Engineer: What surface of the target does the binder cover?

Analyst: A mostly helical patch on a DNA-binding MarR family transcriptional regulator from Sphingomonadaceae, where nonpolar side chains lie among lysine and arginines. All structures and binding effects here are computed predictions, with no laboratory measurement behind them.

Engineer: The target sequence is MYALNESLAFLLNRAGVAVASAFTQELKDCRLTLPMWRVLAALWGTGEQTLSGLSEVISVEVSTLSRQVSTLVERELVYRQQSGVNWRSVNISLTPAGRALVERILPSVTRHEAAALDGISPADVRRLKTLLNKIYTNLISLDQVHPLDTQDGDRNQITT

The starting design, a 63-residue minibinder, is SRRERRRRRRIRRASRRFDRAFDRAAAALDRSPPGEDSPEVNAALAEEFQAENQLNYARFRPD

Structure prediction before any mutation:
Amino acid sequence: MYALNESLAFLLNRAGVAVASAFTQELKDCRLTLPMWRVLAALWGTGEQTLSGLSEVISVEVSTLSRQVSTLVERELVYRQQSGVNWRSVNISLTPAGRALVERILPSVTRHEAAALDGISPADVRRLKTLLNKIYTNLISLDQVHPLDTQDGDRNQITT
Amino acid sequence: SRRERRRRRRIRRASRRFDRAFDRAAAALDRSPPGEDSPEVNAALAEEFQAENQLNYARFRPD
């Protein structure tokens, strides 16, 4: 029997909202939204990235990410620079102010994550993160099959 | 196909809605003094969060 309170979608959504909300006040105090935070945090973790590389890390489409990056450039939190080597590349990196801002918020994010994981062994935490990534990868793989010019798969099957 | 065109339109609409919600949340934060509880900021952030969830839903529907 299907039980909503044990469904994957319900459990993930409830936990995800709780985790994301845990440091919302700290973000507001720094005039950041959660999407802005994700861009800054990703750059902190990876260093300089192309726009497309950052899009993959965050799982956000390039056009949407480009808008978010423009806002952060306006706030002097990131640099956006045309690559001299590749005319089609755009490099994104943290400014000193952006780096300082991430470093100011990270202790709060880390503290809230530790509280959320209280009573869970480090091995189970690692497995949990691995399993969540696997679930995402499984679902994104299903979405990747878009037959642009298969004339929408169904038509090809019909005509053969 | 009609299905694929409808899917692309849904994603495009959801993406534009999220972009506007992002802009509105950024603007609300700019208007509000730091550290104050602002119903306007809270509403804009909730709208942004919901719009992003709707975009992700549109992207991953198995149509």
């Amino acid at each position: 029997m299907y039980a909503l309170n044990e469904s994957l979608a319900f459990l993930l959504n409830r936990a995800g909202v709780a985790v994301a909300s845990a440091f919302t006040q700290e973000l507001k105090d720094c005039r950041l939204t959660l999407p802005m935070w994700r861009v800054l945090a990703a750059l902190w973790g990876t260093g300089e990235q192309t726009l497309s590389g950052l899009s993959e890390v965050i799982s956000v489409e390039v056009s949407t990410l480009s808008r978010q990056v423009s806002t952060l450039v306006e706030r002097e939190l990131v640099y956006r620079q045309q690559s001299g080597v590749n005319w089609r590349s755009v490099n994104i990196s943290l400014t000193p102010a952006g780096r300082a801002l991430v470093e100011r918020i990270l202790p709060s994010v880390t503290r809230h994550e530790a509280a959320a994981l209280d009573g869970i062994s480090p091995a189970d935490v690692r497995r949990l993160k691995t399993l969540l990534n696997k679930i995402y990868t499984n679902l994104i793989s299903l979405d990747q099959v878009h037959p642009l010019d298969t004339q929408d798969g169904d038509r090809n099957q019909i005509t053969t | 196909s009609r299905r694929e065109r409808r899917r692309r339109r849904r994603i495009r609409r959801a993406s534009r809605r999220f972009d506007r919600a992002f802009d509105r949340a950024a603007a609300a934060l700019d208007r509000s003094p730091p550290g104050e509880d602002s119903p306007e900021v809270n509403a804009a952030l909730a709208e942004e969060f919901q719009a992003e969830n709707q975009l992700n839903y549109a992207r991953f529907r198995p149509d």

How does it sit?

Analyst: It uses two helices. In the first, F18 and F22 lie against the target's P35, while D19 and D23 meet the target's T64 and R67. In the second, L45, E48 and E52 reach the target's K28, T33 and R38.

Engineer: The first trial mutates the binder with N53Q+P62R. What happens?

Analyst: The modelled interface improves, and both mutations carry forward. Neither original residue has a steady contact. Q53, in the second helix, only grazes the target's N13. R62, in the tail, forms a salt bridge with the target's D143, hydrogen-bonds to the L139 backbone and rests against L142. That suggests arginine contributes more, but neither mutation is tested alone.

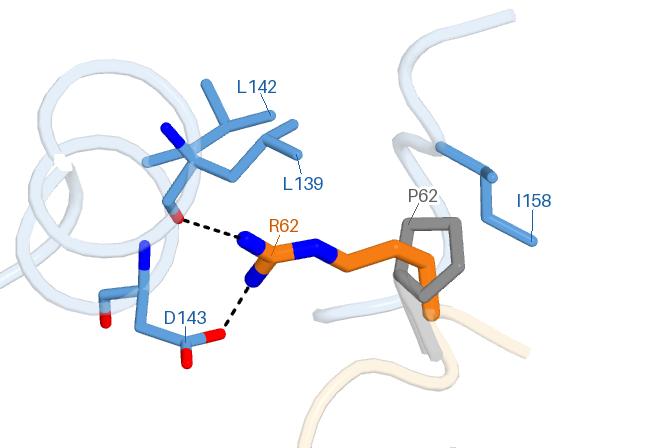
P62R beside the target's L139, L142 and D143, with the old side chain gray, the new one orange and target residues blue. Only one of the repeated predictions is pictured each time, with dashes for its possible hydrogen bonds; the text follows the consensus of the predictions, so the two can differ.

Engineer: What about F22L+L45Q, one in each helix?

Analyst: It underperforms badly in silico, with no reliable placement of the binder. F22 had covered the target's P35, M36, Q68 and T71, and L45 its K28 and T33. Shrinking one and making the other polar plausibly removes nonpolar contact, though their effects cannot be separated.

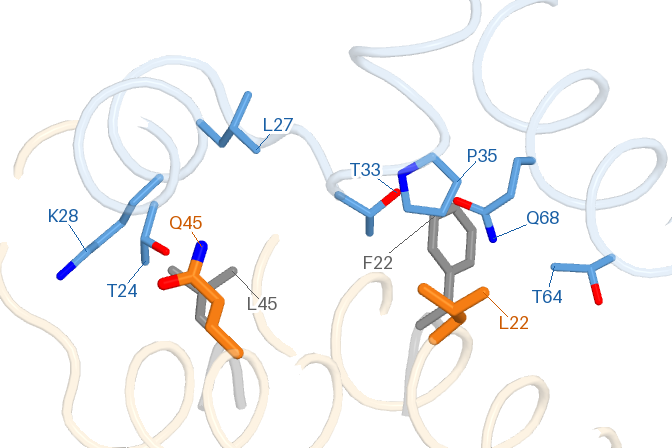
F22L+L45Q near the target's K28, T33, P35 and Q68.

Engineer: And D19Q, in the first helix?

Analyst: The modelled interface deteriorates. In the running best, D19 hydrogen-bonds to the target's T64 and pairs with R67. Neutral glutamine merely brushes those residues and S63, so the short acidic side chain probably matters. The binder's F60 gains contact with the target's Y136, without making up the loss.

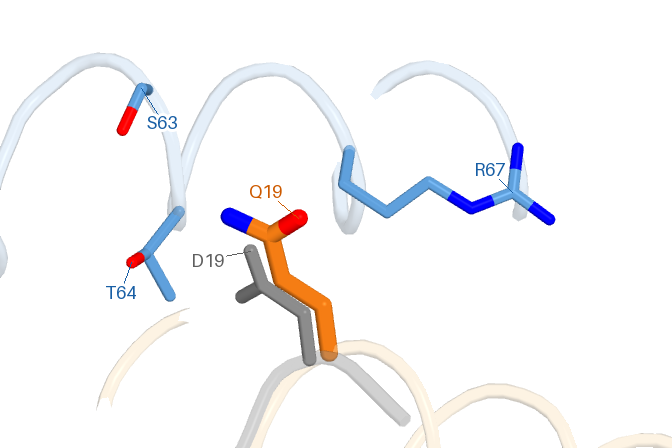
D19Q with the target's S63, T64 and R67.

Engineer: How does F49N fare?

Analyst: Far worse than the running best in silico. F49, in the second helix, lies against the target's V17, whereas the small, polar asparagine holds no lasting contact. Although the binder's F60 picks up the target's L139, that nonpolar spot apparently needs covering.

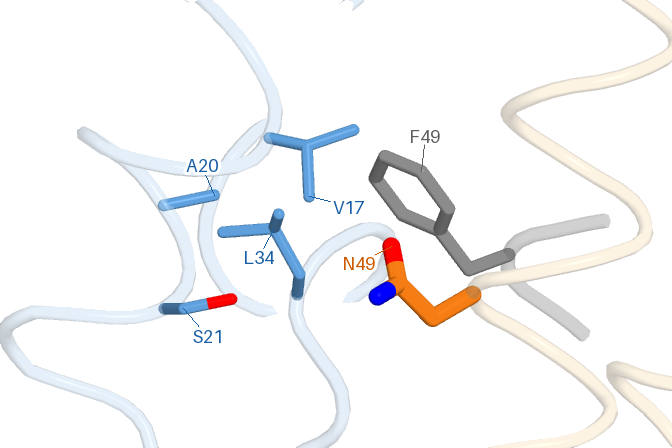
F49N with the target's V17, A20, S21 and L34.

Engineer: What does L29S do, late in the first helix?

Analyst: The modelled interface deteriorates sharply. Leucine rests against the target's loop residues R31 and L32, and serine loses both. The binder shifts, gaining contact with the target's Y136, but its A26, P34 and V41 lose the target's R75, R31 and K28, respectively. Bulk here seems to help seat the neighbouring residues.

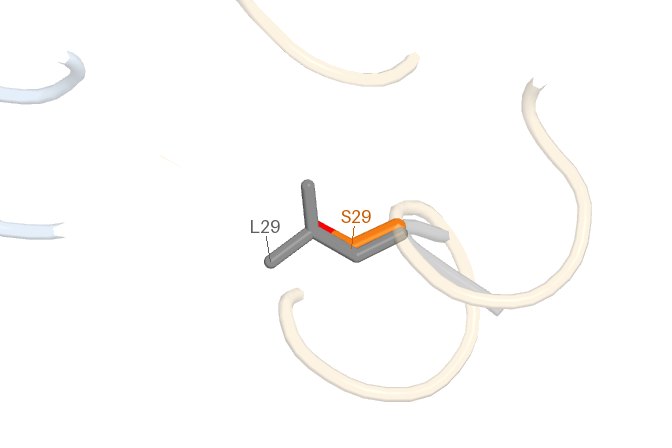
L29S, with the old binder laid onto the new pose and no target residue close enough to draw.

Engineer: Then L29Y+N42Y?

Analyst: This pair underperforms by a wide margin in silico, and the pose shifts. Y29 keeps leucine's contacts, reaches the target's K28, and adds hydrogen bonds with R31 and L32. In the second helix, Y42 lies against K28 but lacks the hydrogen bond N42 made to it. This trial alone cannot assign the loss to either tyrosine.

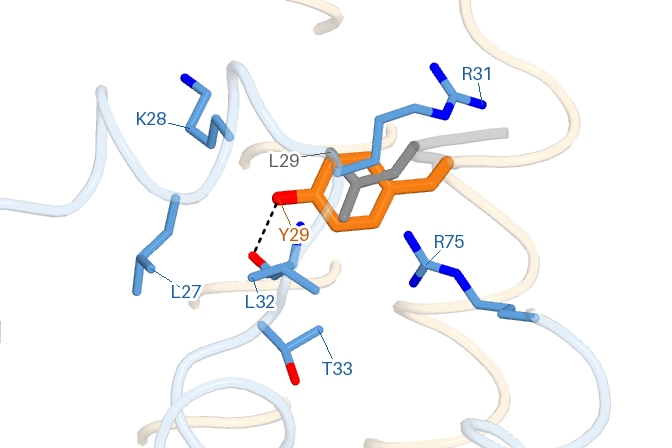
L29Y with the target's K28, R31, L32 and T33.

Engineer: What comes of F22W+L29F?

Analyst: A large deterioration of the modelled interface. W22 retains the old contacts and hydrogen-bonds to the target's T71, while F29 adds K28 and a backbone hydrogen bond to R31. However, the binder's D19 loses its hydrogen bond to the target's T64, and its A26 and D30 lose their links to R75. The larger rings may together disturb how the first helix sits.

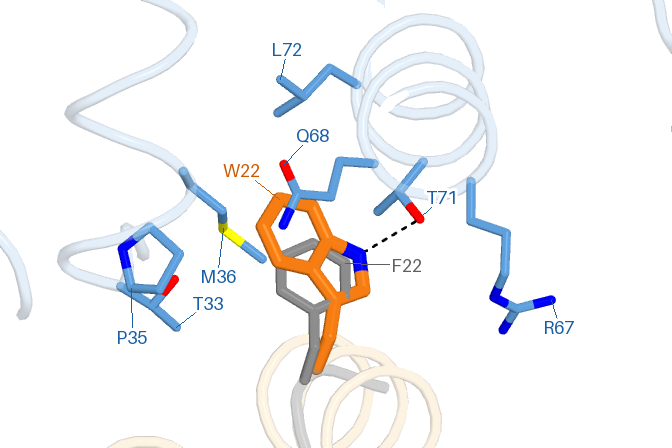
F22W with the target's P35, M36, Q68 and T71.

Engineer: And E52Q, in the second helix?

Analyst: It falls far below the running best in silico. E52 forms a salt bridge with the target's R38. Glutamine is similar in size but uncharged, and it keeps no steady contact as the binder shifts. The negative charge is probably what holds this spot.

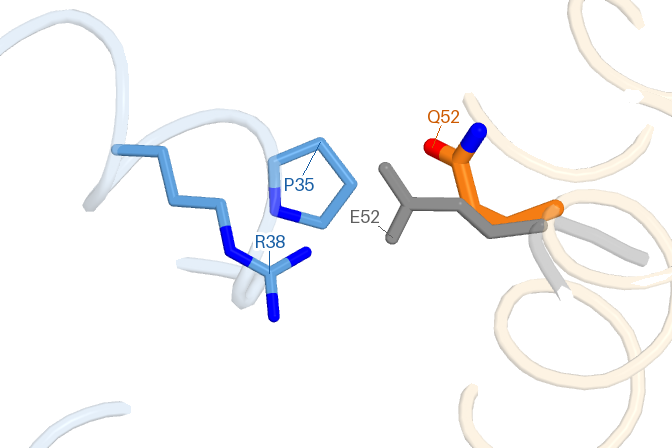
E52Q with the target's P35 and R38.

Engineer: What about its neighbour, with Q53R?

Analyst: The modelled interface deteriorates severely, and the binder's position becomes uncertain. Q53 only skims the target's N13, so lost contacts hardly explain this. Arginine's length or charge may be unwelcome, but that is conjecture.

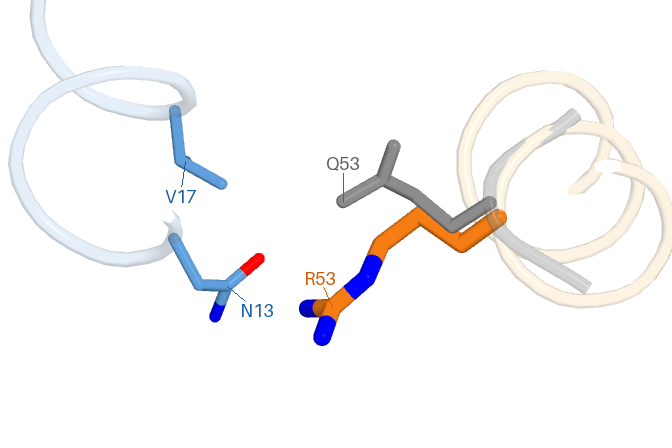
Q53R laid onto the earlier design's pose, beside the target's N13 and V17.

Engineer: How does E4L+F60R turn out?

Analyst: It underperforms heavily in silico, again without a dependable pose. E4, early in the first helix, had no steady contact, while F60, late in the second, lay against the target's I140. A charged group facing that nonpolar residue could be costly, but E4L may also contribute.

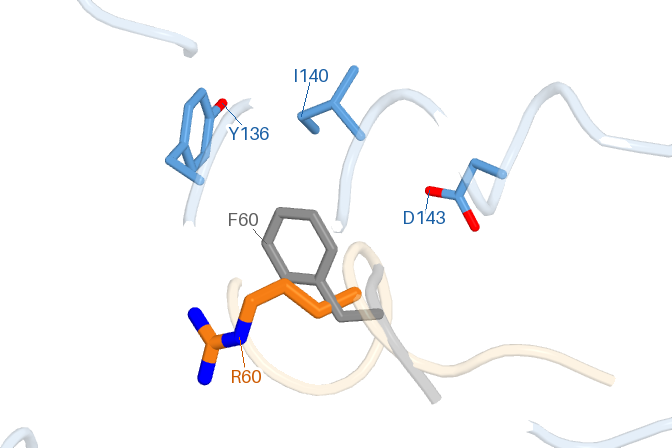
F60R laid onto the earlier design's pose, beside the target's Y136, I140 and D143.

Engineer: And L29Y by itself?

Analyst: It outperforms the running best in silico and is kept. Tyrosine extends leucine's coverage to the target's K28, hydrogen-bonds to R31 through its own backbone, and bonds to the backbone of L32. That seems to outweigh the binder's V41 loosening from K28. It also implicates N42Y in the earlier pair's loss, perhaps through the missing hydrogen bond or crowding around K28.

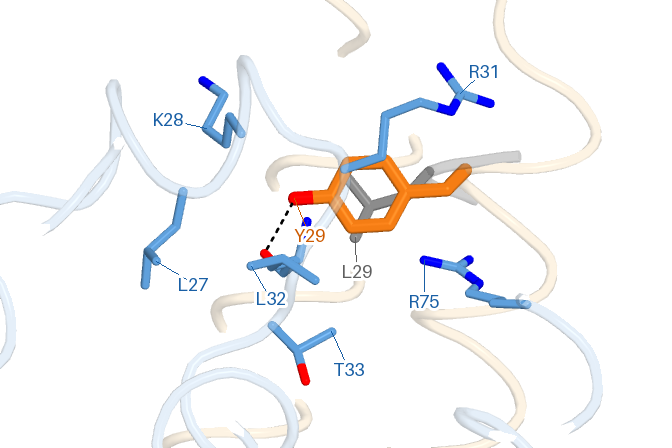
L29Y with the target's K28, R31, L32 and R75.

Engineer: What does A26V do, about a turn earlier in that helix?

Analyst: The modelled interface improves, so valine stays. A26 made a backbone hydrogen bond to the target's R75, and V26 instead sits against T71. The slightly larger nonpolar side chain probably fills space beside the threonine's methyl group.

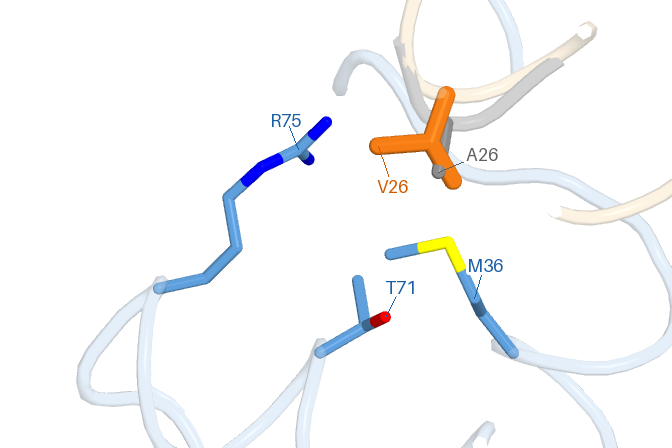
A26V with the target's M36, T71 and R75.

Engineer: And P33D, in the loop between the helices?

Analyst: The modelled interface is essentially unchanged, and proline remains. Both residues only graze the target's R31. An acid near an arginine does not guarantee a salt bridge.

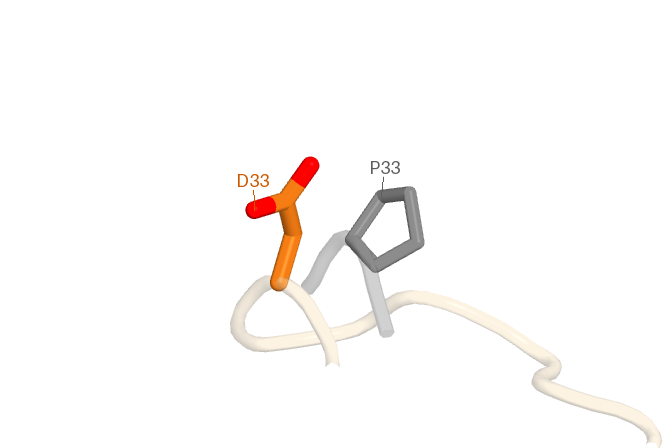
P33D, with no target residue close enough to draw.

Engineer: What about F60L?

Analyst: It performs about level in silico and is not adopted. F60 now touches the target's Y136 and I140, while leucine meets L139 instead. This patch seems to accept either nonpolar side chain.

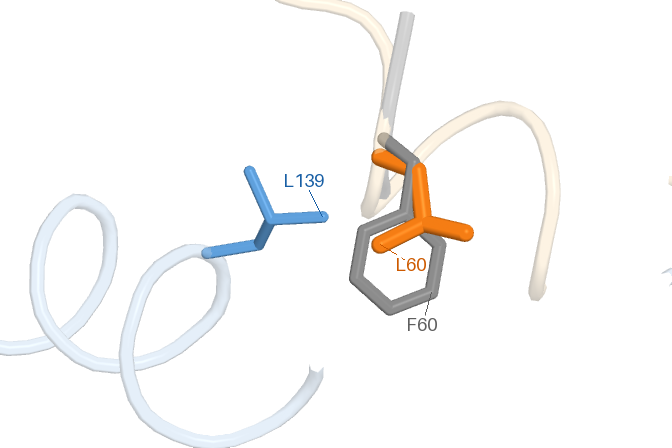
F60L beside the target's L139, with the old binder laid onto the new pose.

Engineer: How about V41E, early in the second helix?

Analyst: It underperforms in silico. Valine has only a faint contact with the target's K28, and glutamate forms a salt bridge with R31. The contacts do not explain the decline, which shows that a new charge pair need not help.

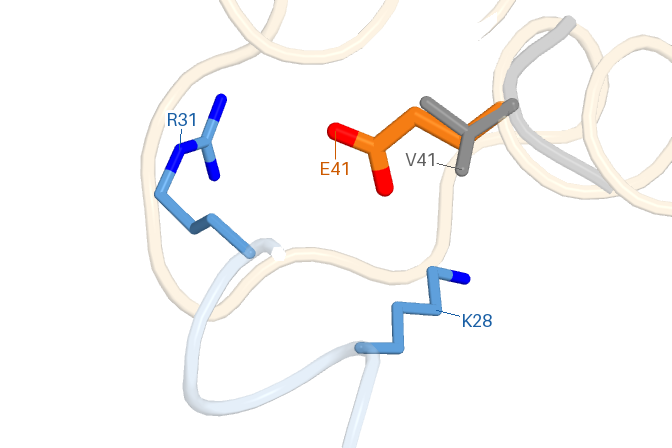
V41E with the target's K28 and R31.

Engineer: What happens with Y29L+E52Q?

Analyst: The modelled interface deteriorates. Leucine gives up tyrosine's hydrogen bonds and its reach to the target's K28, and glutamine drops the R38 salt bridge. As the pose shifts, the binder's V41 regains K28, but its S15, S32 and D37 lose their bonds to the target's T64, R31 and K28. Earlier single mutations suggest both changes are unfavorable.

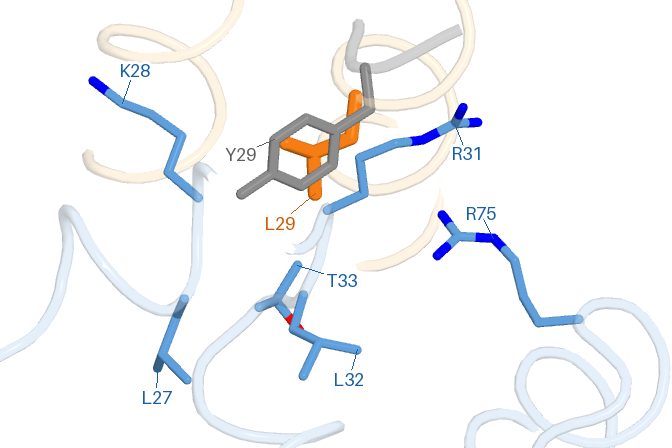
Y29L with the target's K28, R31, L32 and T33.

Engineer: And I11T, in the first helix?

Analyst: There is little difference in silico, so isoleucine stays. Either residue just brushes the target's E61. The binder's R59 loses its hydrogen bond to the backbone of the target's S59, with no evident cost.

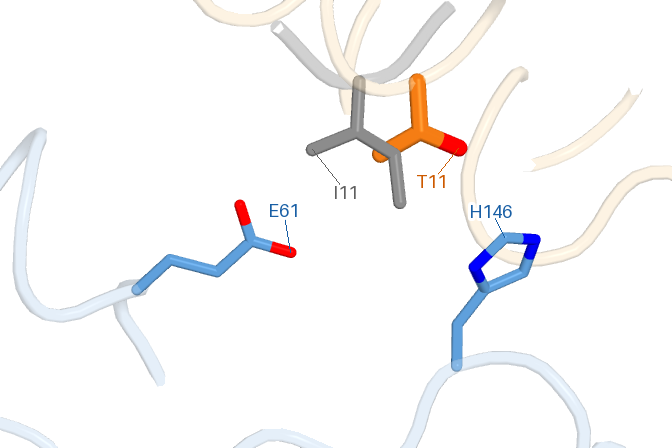
I11T with the target's E61 and H146.

Engineer: What does F18Y do?

Analyst: The modelled interface holds about steady, and F18 is retained. Tyrosine keeps the ring against the target's P35 and T64 and adds a hydrogen bond to Q68. That bond may only repay the cost of taking the hydroxyl out of water.

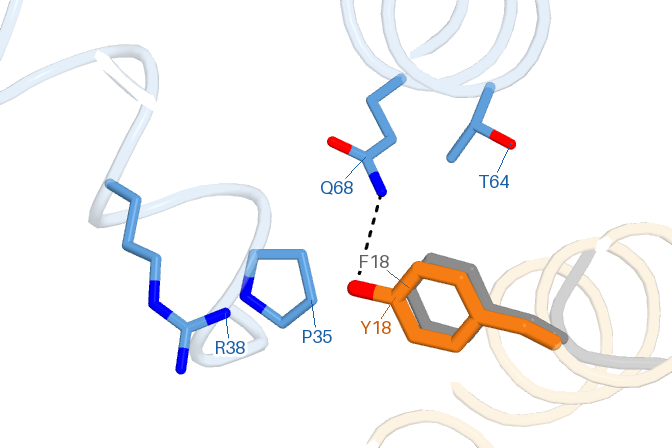
F18Y with the target's P35, T64 and Q68.

Engineer: And E52K?

Analyst: It underperforms drastically in silico, leaving no trustworthy pose. Lysine puts a positive charge where glutamate paired with the target's R38. Together with E52Q, this points to a need for an acid there.

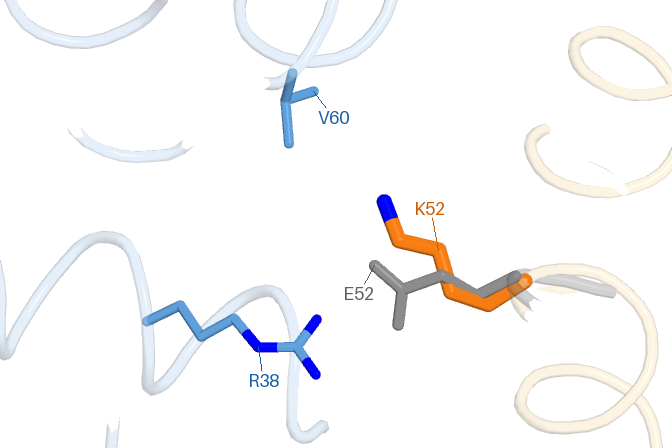
E52K laid onto the earlier design's pose, beside the target's R38 and V60.

Engineer: Which design is best overall?

Analyst: The one carrying A26V+L29Y+N53Q+P62R. It far outperforms the start in silico, and its interface is predicted with confidence. Its sequence is SRRERRRRRRIRRASRRFDRAFDRAVAAYDRSPPGEDSPEVNAALAEEFQAEQQLNYARFRRD

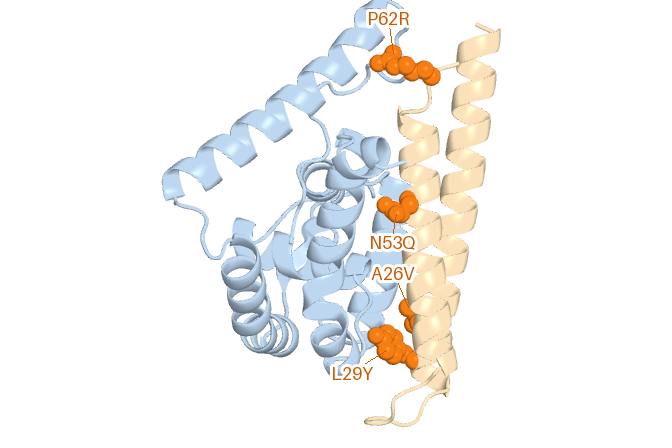
The whole final complex, with the target pale blue, the binder pale orange and side chains that differ from the start as orange spheres.

Engineer: So what does this target want from a binder?

Analyst: The predictions favor nonpolar coverage flanked by well-placed acids. On the binder, that means F49 against the target's V17, V26 against T71, and Y29 along K28, R31 and L32. F18, F22 and L45 cover the region around the target's T33 and P35, though F22 and L45 change only in paired trials. Position 18 also accepts tyrosine, and position 60 accepts leucine.

Among the binder's polar residues, the predictions favor D19 facing the target's R67, E52 facing R38, and N42 bonding to K28. R62 beside the target's D143 is favored along with Q53. Binder positions 11 and 33 tolerate the substitutions tried.

They disfavor small polar residues at binder positions 29 and 49, removing the acid at 19 or 52, glutamate at 41, arginine at 53, and the combinations Y29 with Y42 or W22 with F29. An extra hydrogen bond or salt bridge does not by itself ensure better predicted binding.